Designing an antibody Fv against a DUF370 domain-containing protein

The target is a DUF370 domain-containing protein from Natranaerobius, and its sequence is: MFVHIGDNIVLPIKEIVGIFDISVLEDKATRDFLKISEEEGFVKNNKYDNRERSFVLTGQNIYFSPITSVTLKKRIEKIYNQQDGDLFEQEEEDEIDNT

The starting Fv, with residues numbered sequentially along each chain, is: VH: QVQLVQSGAEVKKPGSSVKVSCKASGYTFSVYDMHWVRQAPGQGLEWIGYINILFDKTEYNQKFKDKATITADESTNTAYMELSSLRSEDTAVYYCARFGNAFHYWGQGTLVTVSS VL: DIQMTQSPSTLSASVGDRVTITCSASSSVIILHWYQQKPGKAPKLLIYTVSNLASGVPARFSGSGSGTEFTLTISSLQPDDFATYYCHQSNSLPFTFGQGTKVEVK

Structure prediction before any mutation:
């Protein structure tokens, strides 16, 4: 099972360790982790184009996404719960408040 | 309160350099990108470039790639833009602006005058 | 690069008028903003992402549009609204601004 995280990137869901909203950068430990990860080459497909809304942690890499963590989590949940009777789930688009 | 306070006006000769500062307060400096925008006298706004402070990555408008150098100092919460090889057409007001989903916060502007 | 073209360049209006400013993009954009600027002052955000009113901006300002065509509307012009207005796309780098629309006293 795979999830599309934007920018033409598709990830195996079983490889996903966590999905984090960009607002977690307010935490210093998270900033330090991401700085080290970038220096070590574990950050993939970051365009540095001011569109980043979340990042996805896998066992090997970190992927930045223009899609909010809430929307990504809902996409994954929908994929696991895709059955004939699962008709009521609606995809929600979130905006990150950067003010 | 988010504030961006820029350095004062500069008068420069052609061929010299200038470094404009933008001191930020009221928010976590490294979380938001800092952009620079210029406005020549009587003209519109031109985007120069920005720095992603967390990763120390810059991107520039092609027009300014050999003119401007954008840096930041996290220890002082200050972004900088250096303009090199100044010419009279570089005379403008230069703004820093914090980007989130738009430019919600702007510095007061720094007038750089280049005259022979 | 995405070119942003505003119309008109200058607009003469009276207090109470409905004012409409247009911004045309050379290719499709989703993320477009509007700023107000008065002489000697930094730009001030009015509308972000097409139609969202920025904090502290009066309700007489509104934005609309999609694709390549966008409008800023002032429903009843006030004395404080005589200024220059800029559209701005942040859909892709480089960021680009329209050339500006000056709204002046008739």
């Amino acid at each position: 099972m795979f999830v599309h995280i934007g920018d033409n990137i598709v990830l195996p869901i079983k490889e996903i360790v966590g999905i984090f909203d960009i607002s977690v950068l307010e935490d210093k430990a998270t900033r330090d982790f991401l700085k080290i990860s970038e220096e070590e080459g574990f950050v993939k497909n970051n365009k540095y184009d001011n569109r980043e809304r979340s990042f996805v942690l896998t066992g090997q890499n970190i992927y930045f996404s223009p899609i909010t963590s809430v929307t990504l989590k809902k996409r994954i949940e929908k994929i696991y719960n895709q059955q004939d009777g699962d008709l009521f789930e609606q995809e929600e688009e979130d905006e990150i408040d950067n003010t | 309160q988010v504030q961006l306070v820029q350095s004062g006006a500069e008068v420069k000769k052609p061929g010299s350099s200038v470094k404009v500062s933008c001191k930020a307060s009221g928010y976590t400096f490294s979380v938001y990108d800092m952009h620079w925008v210029r406005q020549a006298p009587g003209q519109g706004l031109e985007w120069i470039g920005y720095i992603n402070i967390l990763f120390d990555k810059t991107e520039y408008n092609q027009k300014f790639k050999d003119k401007a150098t954008i840096t930041a100092d996290e220890s002082t919460n200050t972004a900088y833009m250096e303009l090199s090889s100044l010419r009279s057409e570089d005379t403008a007001v230069y703004y820093c602006a914090r980007f989130g989903n738009a430019f919600h916060y702007w510095g007061q502007g720094t007038l750089v005058t280049v005259s022979s | 690069d995405i070119q942003m073209t505003q119309s008109p360049s200058t607009l003469s209006a009276s207090v109470g008028d409905r004012v409409t400013i247009t911004c045309s993009a050379s290719s499709s954009v989703i993320i477009l903003h509007w700023y107000q600027q008065k002489p000697g002052k930094a730009p001030k955000l009015l509308i972000y992402t097409v139609s969202n009113l920025a904090s502290g901006v009066p309700a007489r300002f509104s934005g609309s549009g999609s694709g390549t065509e966008f409008t800023l509307t002032i429903s009843s012009l006030q004395p404080d609204d005589f200024a220059t207005y800029y559209c701005h796309q942040s859909n892709s780098l480089p960021f680009t601004f329209g050339q500006g629309t000056k709204v002046e006293v008739k």

All structures and binding effects described here are computed, not measured.

Trial 1 makes two heavy-chain replacements, V31I in CDR-H1 and N101D in CDR-H3, and the pair is favored by the calculation. Val31 lies against the target's helical Leu25 and Glu26, while the larger Ile31 keeps only Leu25. Asn101 grazes target Arg53 and Asn98, whereas Asp101 has no lasting partner. Heavy-chain Asp33 also loses a hydrogen bond to target Asn50, and heavy-chain Phe99 loses its packing there. These contacts do not explain the predicted gain, and neither replacement can be credited alone. Both enter the parent sequence, the best design so far and the basis for the next comparison.

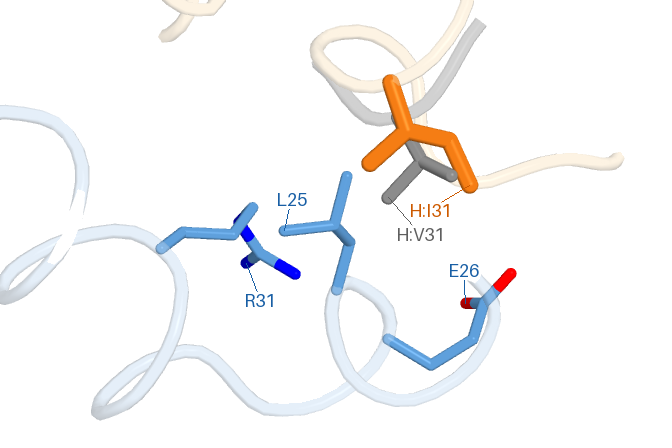
Heavy-chain V31I beside target Leu25, Glu26 and Arg31, with the old side chain gray, the new one orange and target residues blue. These views use one predicted model apiece and draw its polar contacts as dashes; the text counts only contacts that most of the models share.

Trial 2, heavy-chain F55I in CDR-H2, scores far below the parent sequence. Phe55 rests against target Leu34, Glu38, Tyr48 and Phe64, where a helix, a loop and a strand meet. With isoleucine, the complex cannot be modelled with confidence. A broad aromatic ring probably spans this patch in a way that a smaller, branched side chain cannot. Phe55 stays.

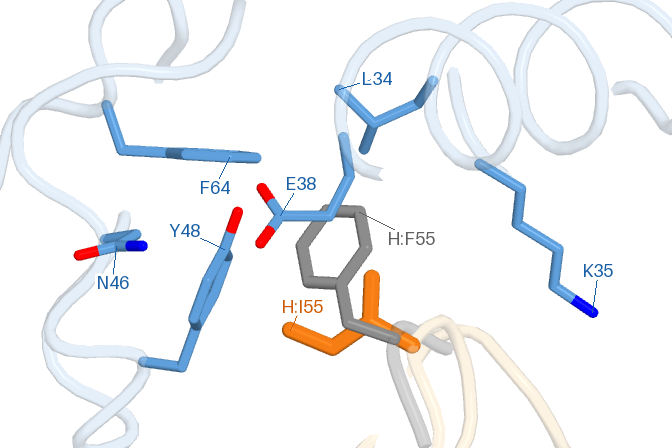
Heavy-chain F55I with target Leu34, Glu38, Tyr48 and Phe64.

In trial 3, heavy-chain K57N in CDR-H2 gives a poorer predicted binder. Lys57 forms a salt bridge with target Glu38 and lies along Tyr48, but Asn57 makes no consistent contact. Lysine offers a long hydrocarbon stem as well as a charge, and asparagine may simply be too short to reach the target. Lysine is retained.

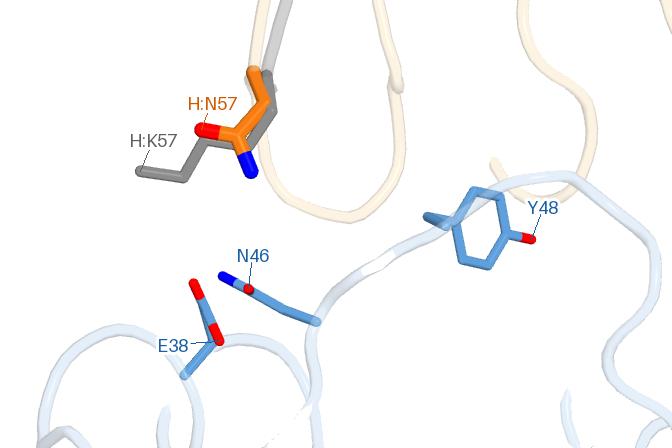
Heavy-chain K57N near target Glu38, Asn46 and Tyr48.

Trial 4 introduces heavy-chain I31H, which is strongly disfavored by the calculation. Ile31 makes a nonpolar contact with target Leu25, and the histidine variant has no reliable placement on the target. A flat, polar ring is plausibly a poor substitute for a compact aliphatic group beside this leucine. The parent sequence is unchanged.

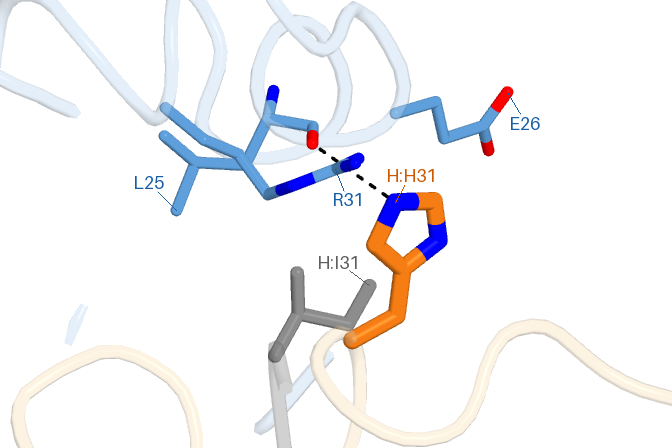
Heavy-chain I31H beside target Leu25, Glu26 and Arg31.

Trial 5 combines heavy-chain I31L with heavy-chain F99Y in CDR-H3, and the result is predicted to bind more weakly. Leu31 keeps the contact with target Leu25 and adds Glu26, but heavy-chain Leu54 loses its own contact with Leu25. Phe99 brushes target Asp49 and Asn50, and Tyr99 brushes only Asn50. Altered packing around Leu25 could be responsible, as could the added hydroxyl, and the trial cannot separate them. Both replacements are dropped.

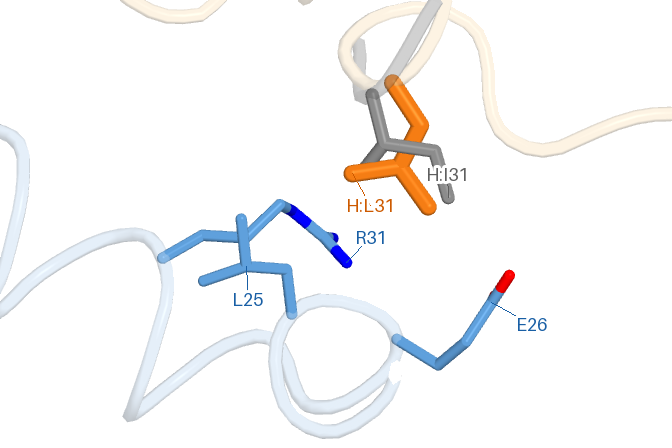
Heavy-chain I31L beside target Leu25, Glu26 and Arg31.

Trial 6 tests heavy-chain F55L and brings a large predicted loss. Where Phe55 covers target Leu34, Glu38, Tyr48 and Phe64, leucine leaves the binding arrangement uncertain. Since isoleucine does the same, hydrophobicity alone seems insufficient, and the ring's size or aromatic character is the likely requirement. Phenylalanine remains.

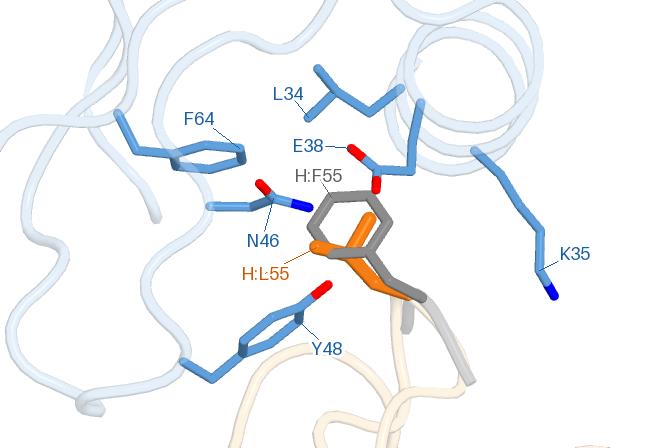
Heavy-chain F55L with target Leu34, Glu38, Tyr48 and Phe64.

Trial 7, heavy-chain Y32M in CDR-H1, scores about level with the parent sequence. Tyrosine and methionine each make only glancing contact with target Asn50, which suggests that this side chain contributes little. Hydrogen bonds involving backbone atoms appear elsewhere, from heavy-chain Asp33 and Phe99 to Asn50 and from light-chain Asn91 to target Arg51, yet they bring no net predicted gain. Tyr32 is kept.

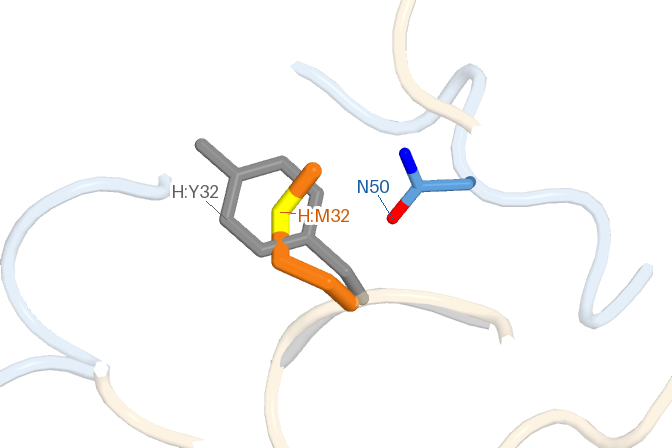
Heavy-chain Y32M next to target Asn50.

Trial 8 pairs heavy-chain Y50W and N52L, both in CDR-H2, and yields a much poorer predicted binder. In the parent sequence, Tyr50 hydrogen-bonds to the backbone of target Tyr48, and both Tyr50 and Asn52 sit against that residue. No dependable model of the variant complex emerges. Tryptophan adds bulk and lacks the hydroxyl, while leucine removes a polar amide, so either or both could disturb the fit. Neither is carried forward.

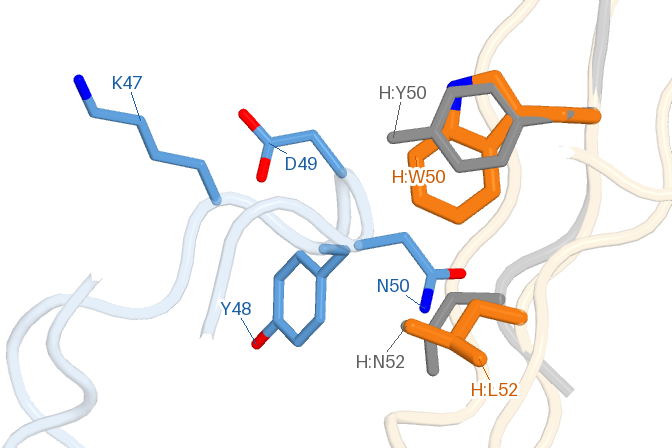
Heavy-chain Y50W and N52L, with the variant laid onto the earlier design's pose, beside target Lys47, Tyr48, Asp49 and Asn50.

In trial 9, heavy-chain T28N in CDR-H1 is predicted to bind far more weakly. Thr28 hydrogen-bonds to target Glu26, and with asparagine the Fv finds no convincing position on the target. An amide can also donate a hydrogen bond, but it extends farther from the backbone than threonine's hydroxyl, so geometry may be the difficulty. Thr28 stays.

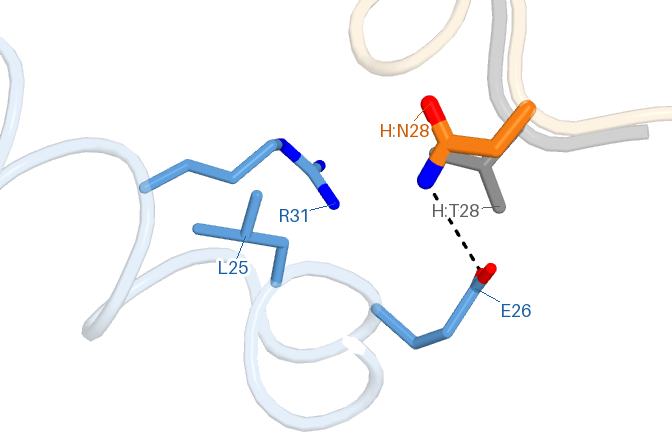
Heavy-chain T28N near target Leu25, Glu26 and Arg31.

Trial 10 makes light-chain I31T in CDR-L1, and predicted binding is essentially unchanged. The isoleucine only skims target Arg51, and threonine has no persistent contact, so this position appears peripheral. On the other chain, heavy-chain Ile31 picks up contacts with target Glu26 and Arg31, without an overall benefit. The replacement is not adopted.

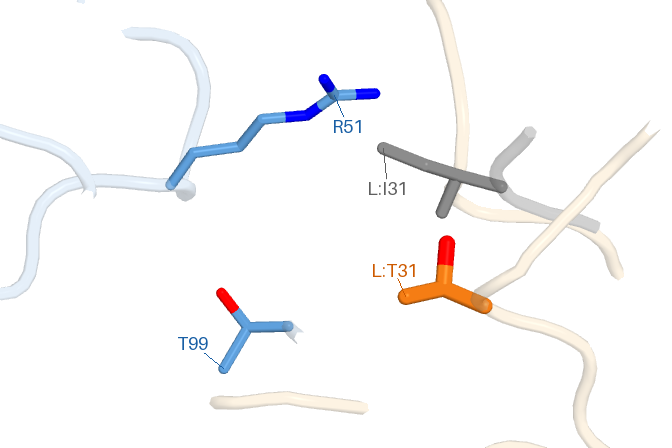
Light-chain I31T with target Arg51 and Thr99.

Trial 11, heavy-chain T28S, is heavily disfavored by the calculation. Serine retains a hydroxyl like the one Thr28 offers to target Glu26, yet the modelled complex becomes unreliable. Taken with the asparagine result, this suggests that a hydrogen-bond donor is not enough. Threonine's methyl branch may orient the hydroxyl or help shape the loop. The parent sequence keeps threonine.

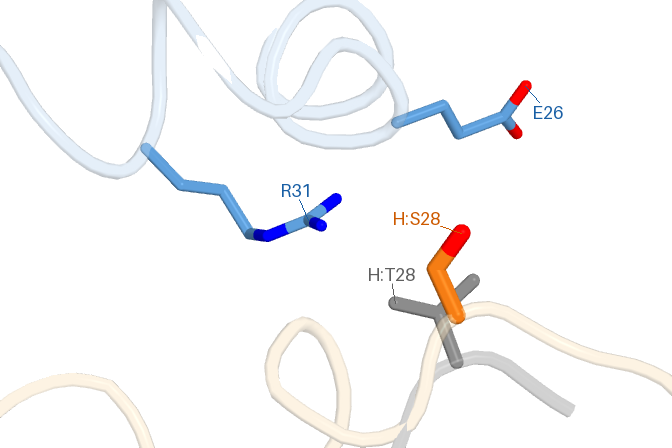
Heavy-chain T28S near target Glu26 and Arg31.

Trial 12 applies heavy-chain N52V, and the variant scores below the parent sequence. Valine sits against target Tyr48 just as asparagine does, and heavy-chain Ile31 gains a contact with target Glu26, so the contacts do not account for the predicted loss. Asparagine might help support the conformation of CDR-H2, and it is retained.

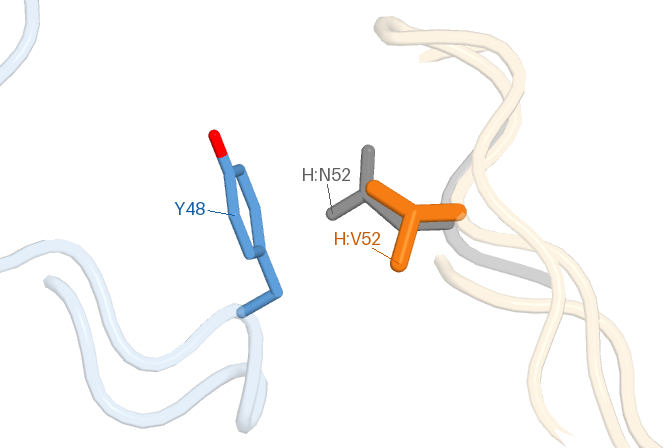
Heavy-chain N52V against target Tyr48.

In trial 13, light-chain S90D in CDR-L3 gives a better predicted binder. Ser90 has no regular contact with the target. Asp90 forms a salt bridge with target Arg51 and also hydrogen-bonds to it through its own backbone. Pairing a carboxylate with this positively charged loop residue probably gives the light chain a useful anchor. S90D joins the parent sequence.

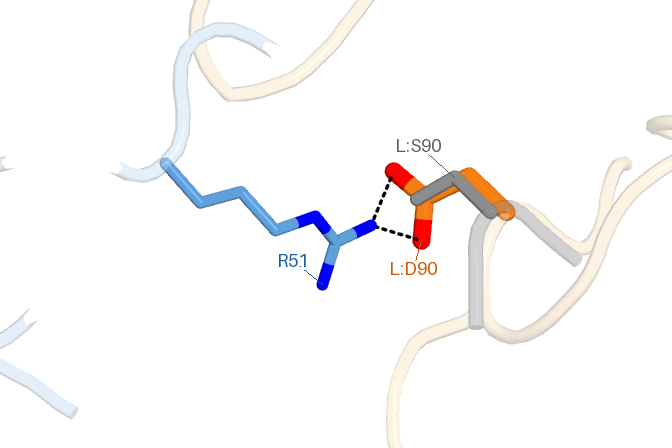
Light-chain S90D beside target Arg51.

Trial 14, heavy-chain D33N in CDR-H1, is predicted to bind much more tightly. Asp33 lies against target Asn50 and hydrogen-bonds to it through its own backbone. Asn33 preserves both interactions and adds a hydrogen bond to the backbone of target Tyr48, while heavy-chain Ile31 gains contact with target Arg31. The two side chains are almost the same size, but an amide can donate to a backbone carbonyl and a carboxylate cannot. That new bond is the likely explanation, perhaps helped by removing a negative charge near target Asp49. D33N is carried forward.

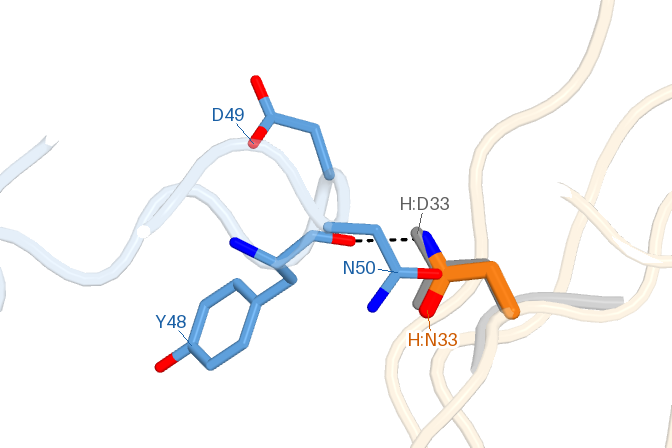
Heavy-chain D33N with target Tyr48, Asp49 and Asn50.

Trial 15 introduces heavy-chain K57Y, which the calculation rates about the same as the parent sequence. Here Lys57 lies along target Tyr48 without a steady salt bridge. Tyr57 keeps that packing, and heavy-chain Phe55 adds a contact with target Asn46. Because tyrosine is tolerated and asparagine is disfavored, reaching Tyr48 seems to matter more than carrying a positive charge. Lys57 remains.

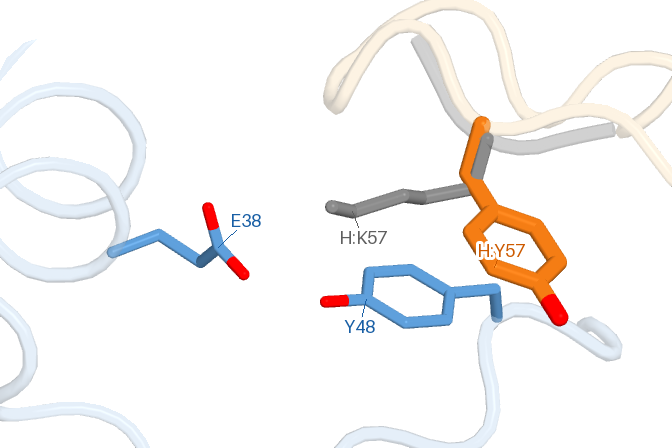
Heavy-chain K57Y near target Glu38 and Tyr48.

With heavy-chain N33H, trial 16 produces a large predicted loss. His33 still touches target Asn50, but it lacks the hydrogen bonds that Asn33 makes to Asn50 and to the Tyr48 backbone. Histidine can be a donor, so its bulkier ring probably cannot adopt the required geometry. Asn33 is kept.

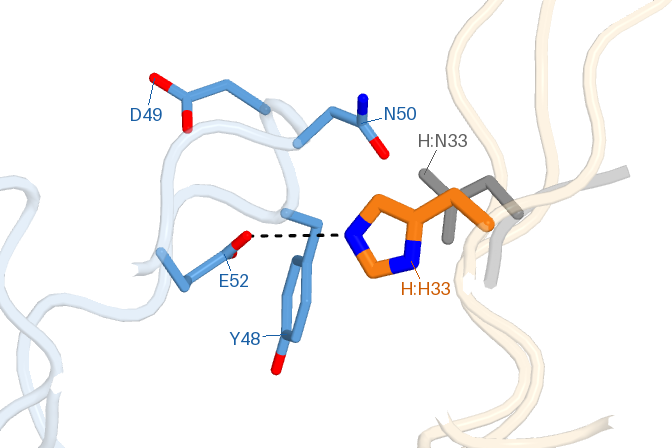
Heavy-chain N33H with target Tyr48, Asp49, Asn50 and Glu52.

The best design overall is the one from trial 14, carrying heavy-chain V31I, D33N and N101D and light-chain S90D. It is a far better predicted binder than the starting Fv, and its interface is modelled with confidence. Its sequence is: VH: QVQLVQSGAEVKKPGSSVKVSCKASGYTFSIYNMHWVRQAPGQGLEWIGYINILFDKTEYNQKFKDKATITADESTNTAYMELSSLRSEDTAVYYCARFGDAFHYWGQGTLVTVSS VL: DIQMTQSPSTLSASVGDRVTITCSASSSVIILHWYQQKPGKAPKLLIYTVSNLASGVPARFSGSGSGTEFTLTISSLQPDDFATYYCHQDNSLPFTFGQGTKVEVK

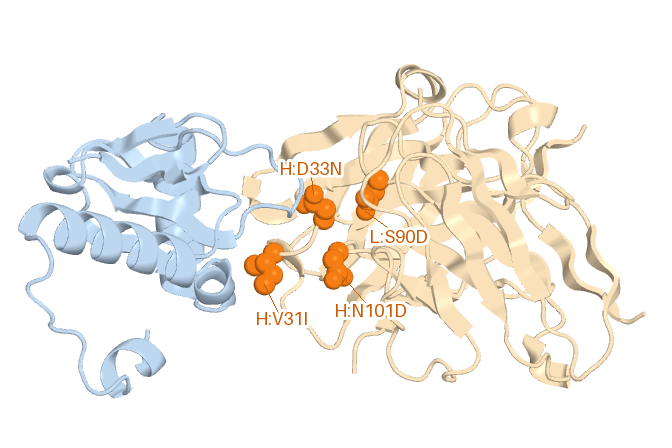
The whole final complex, with the target pale blue, the binder pale orange and the side chains that differ from the start as orange spheres.

The predictions favor a binder that holds both the target's loop from Tyr48 to Arg51 and the neighboring helical surface. At the loop, they favor a small amide at heavy-chain 33 to bond with the Tyr48 backbone, and an acidic residue at light-chain 90 to pair with Arg51. Around target Tyr48, they support keeping heavy-chain Tyr50 and Asn52, with a side chain at heavy-chain 57 long enough to reach it, such as lysine or tyrosine.

On the helical side, the preferred heavy-chain residues are aromatic Phe55 over target Leu34, Glu38 and Phe64, Thr28 at Glu26, and aliphatic Ile31 against Leu25. Heavy-chain Leu54 contacts target Leu25, Arg31 and Lys35, and heavy-chain framework Glu74 forms a salt bridge with Lys35, though neither is tested by replacement. Heavy-chain 32 and light-chain 31 appear more forgiving. In the heavy chain, the predictions argue against leucine or isoleucine at 55, histidine at 31 or 33, serine or asparagine at 28, valine at 52 and asparagine at 57, as well as the pairs Y50W with N52L and I31L with F99Y.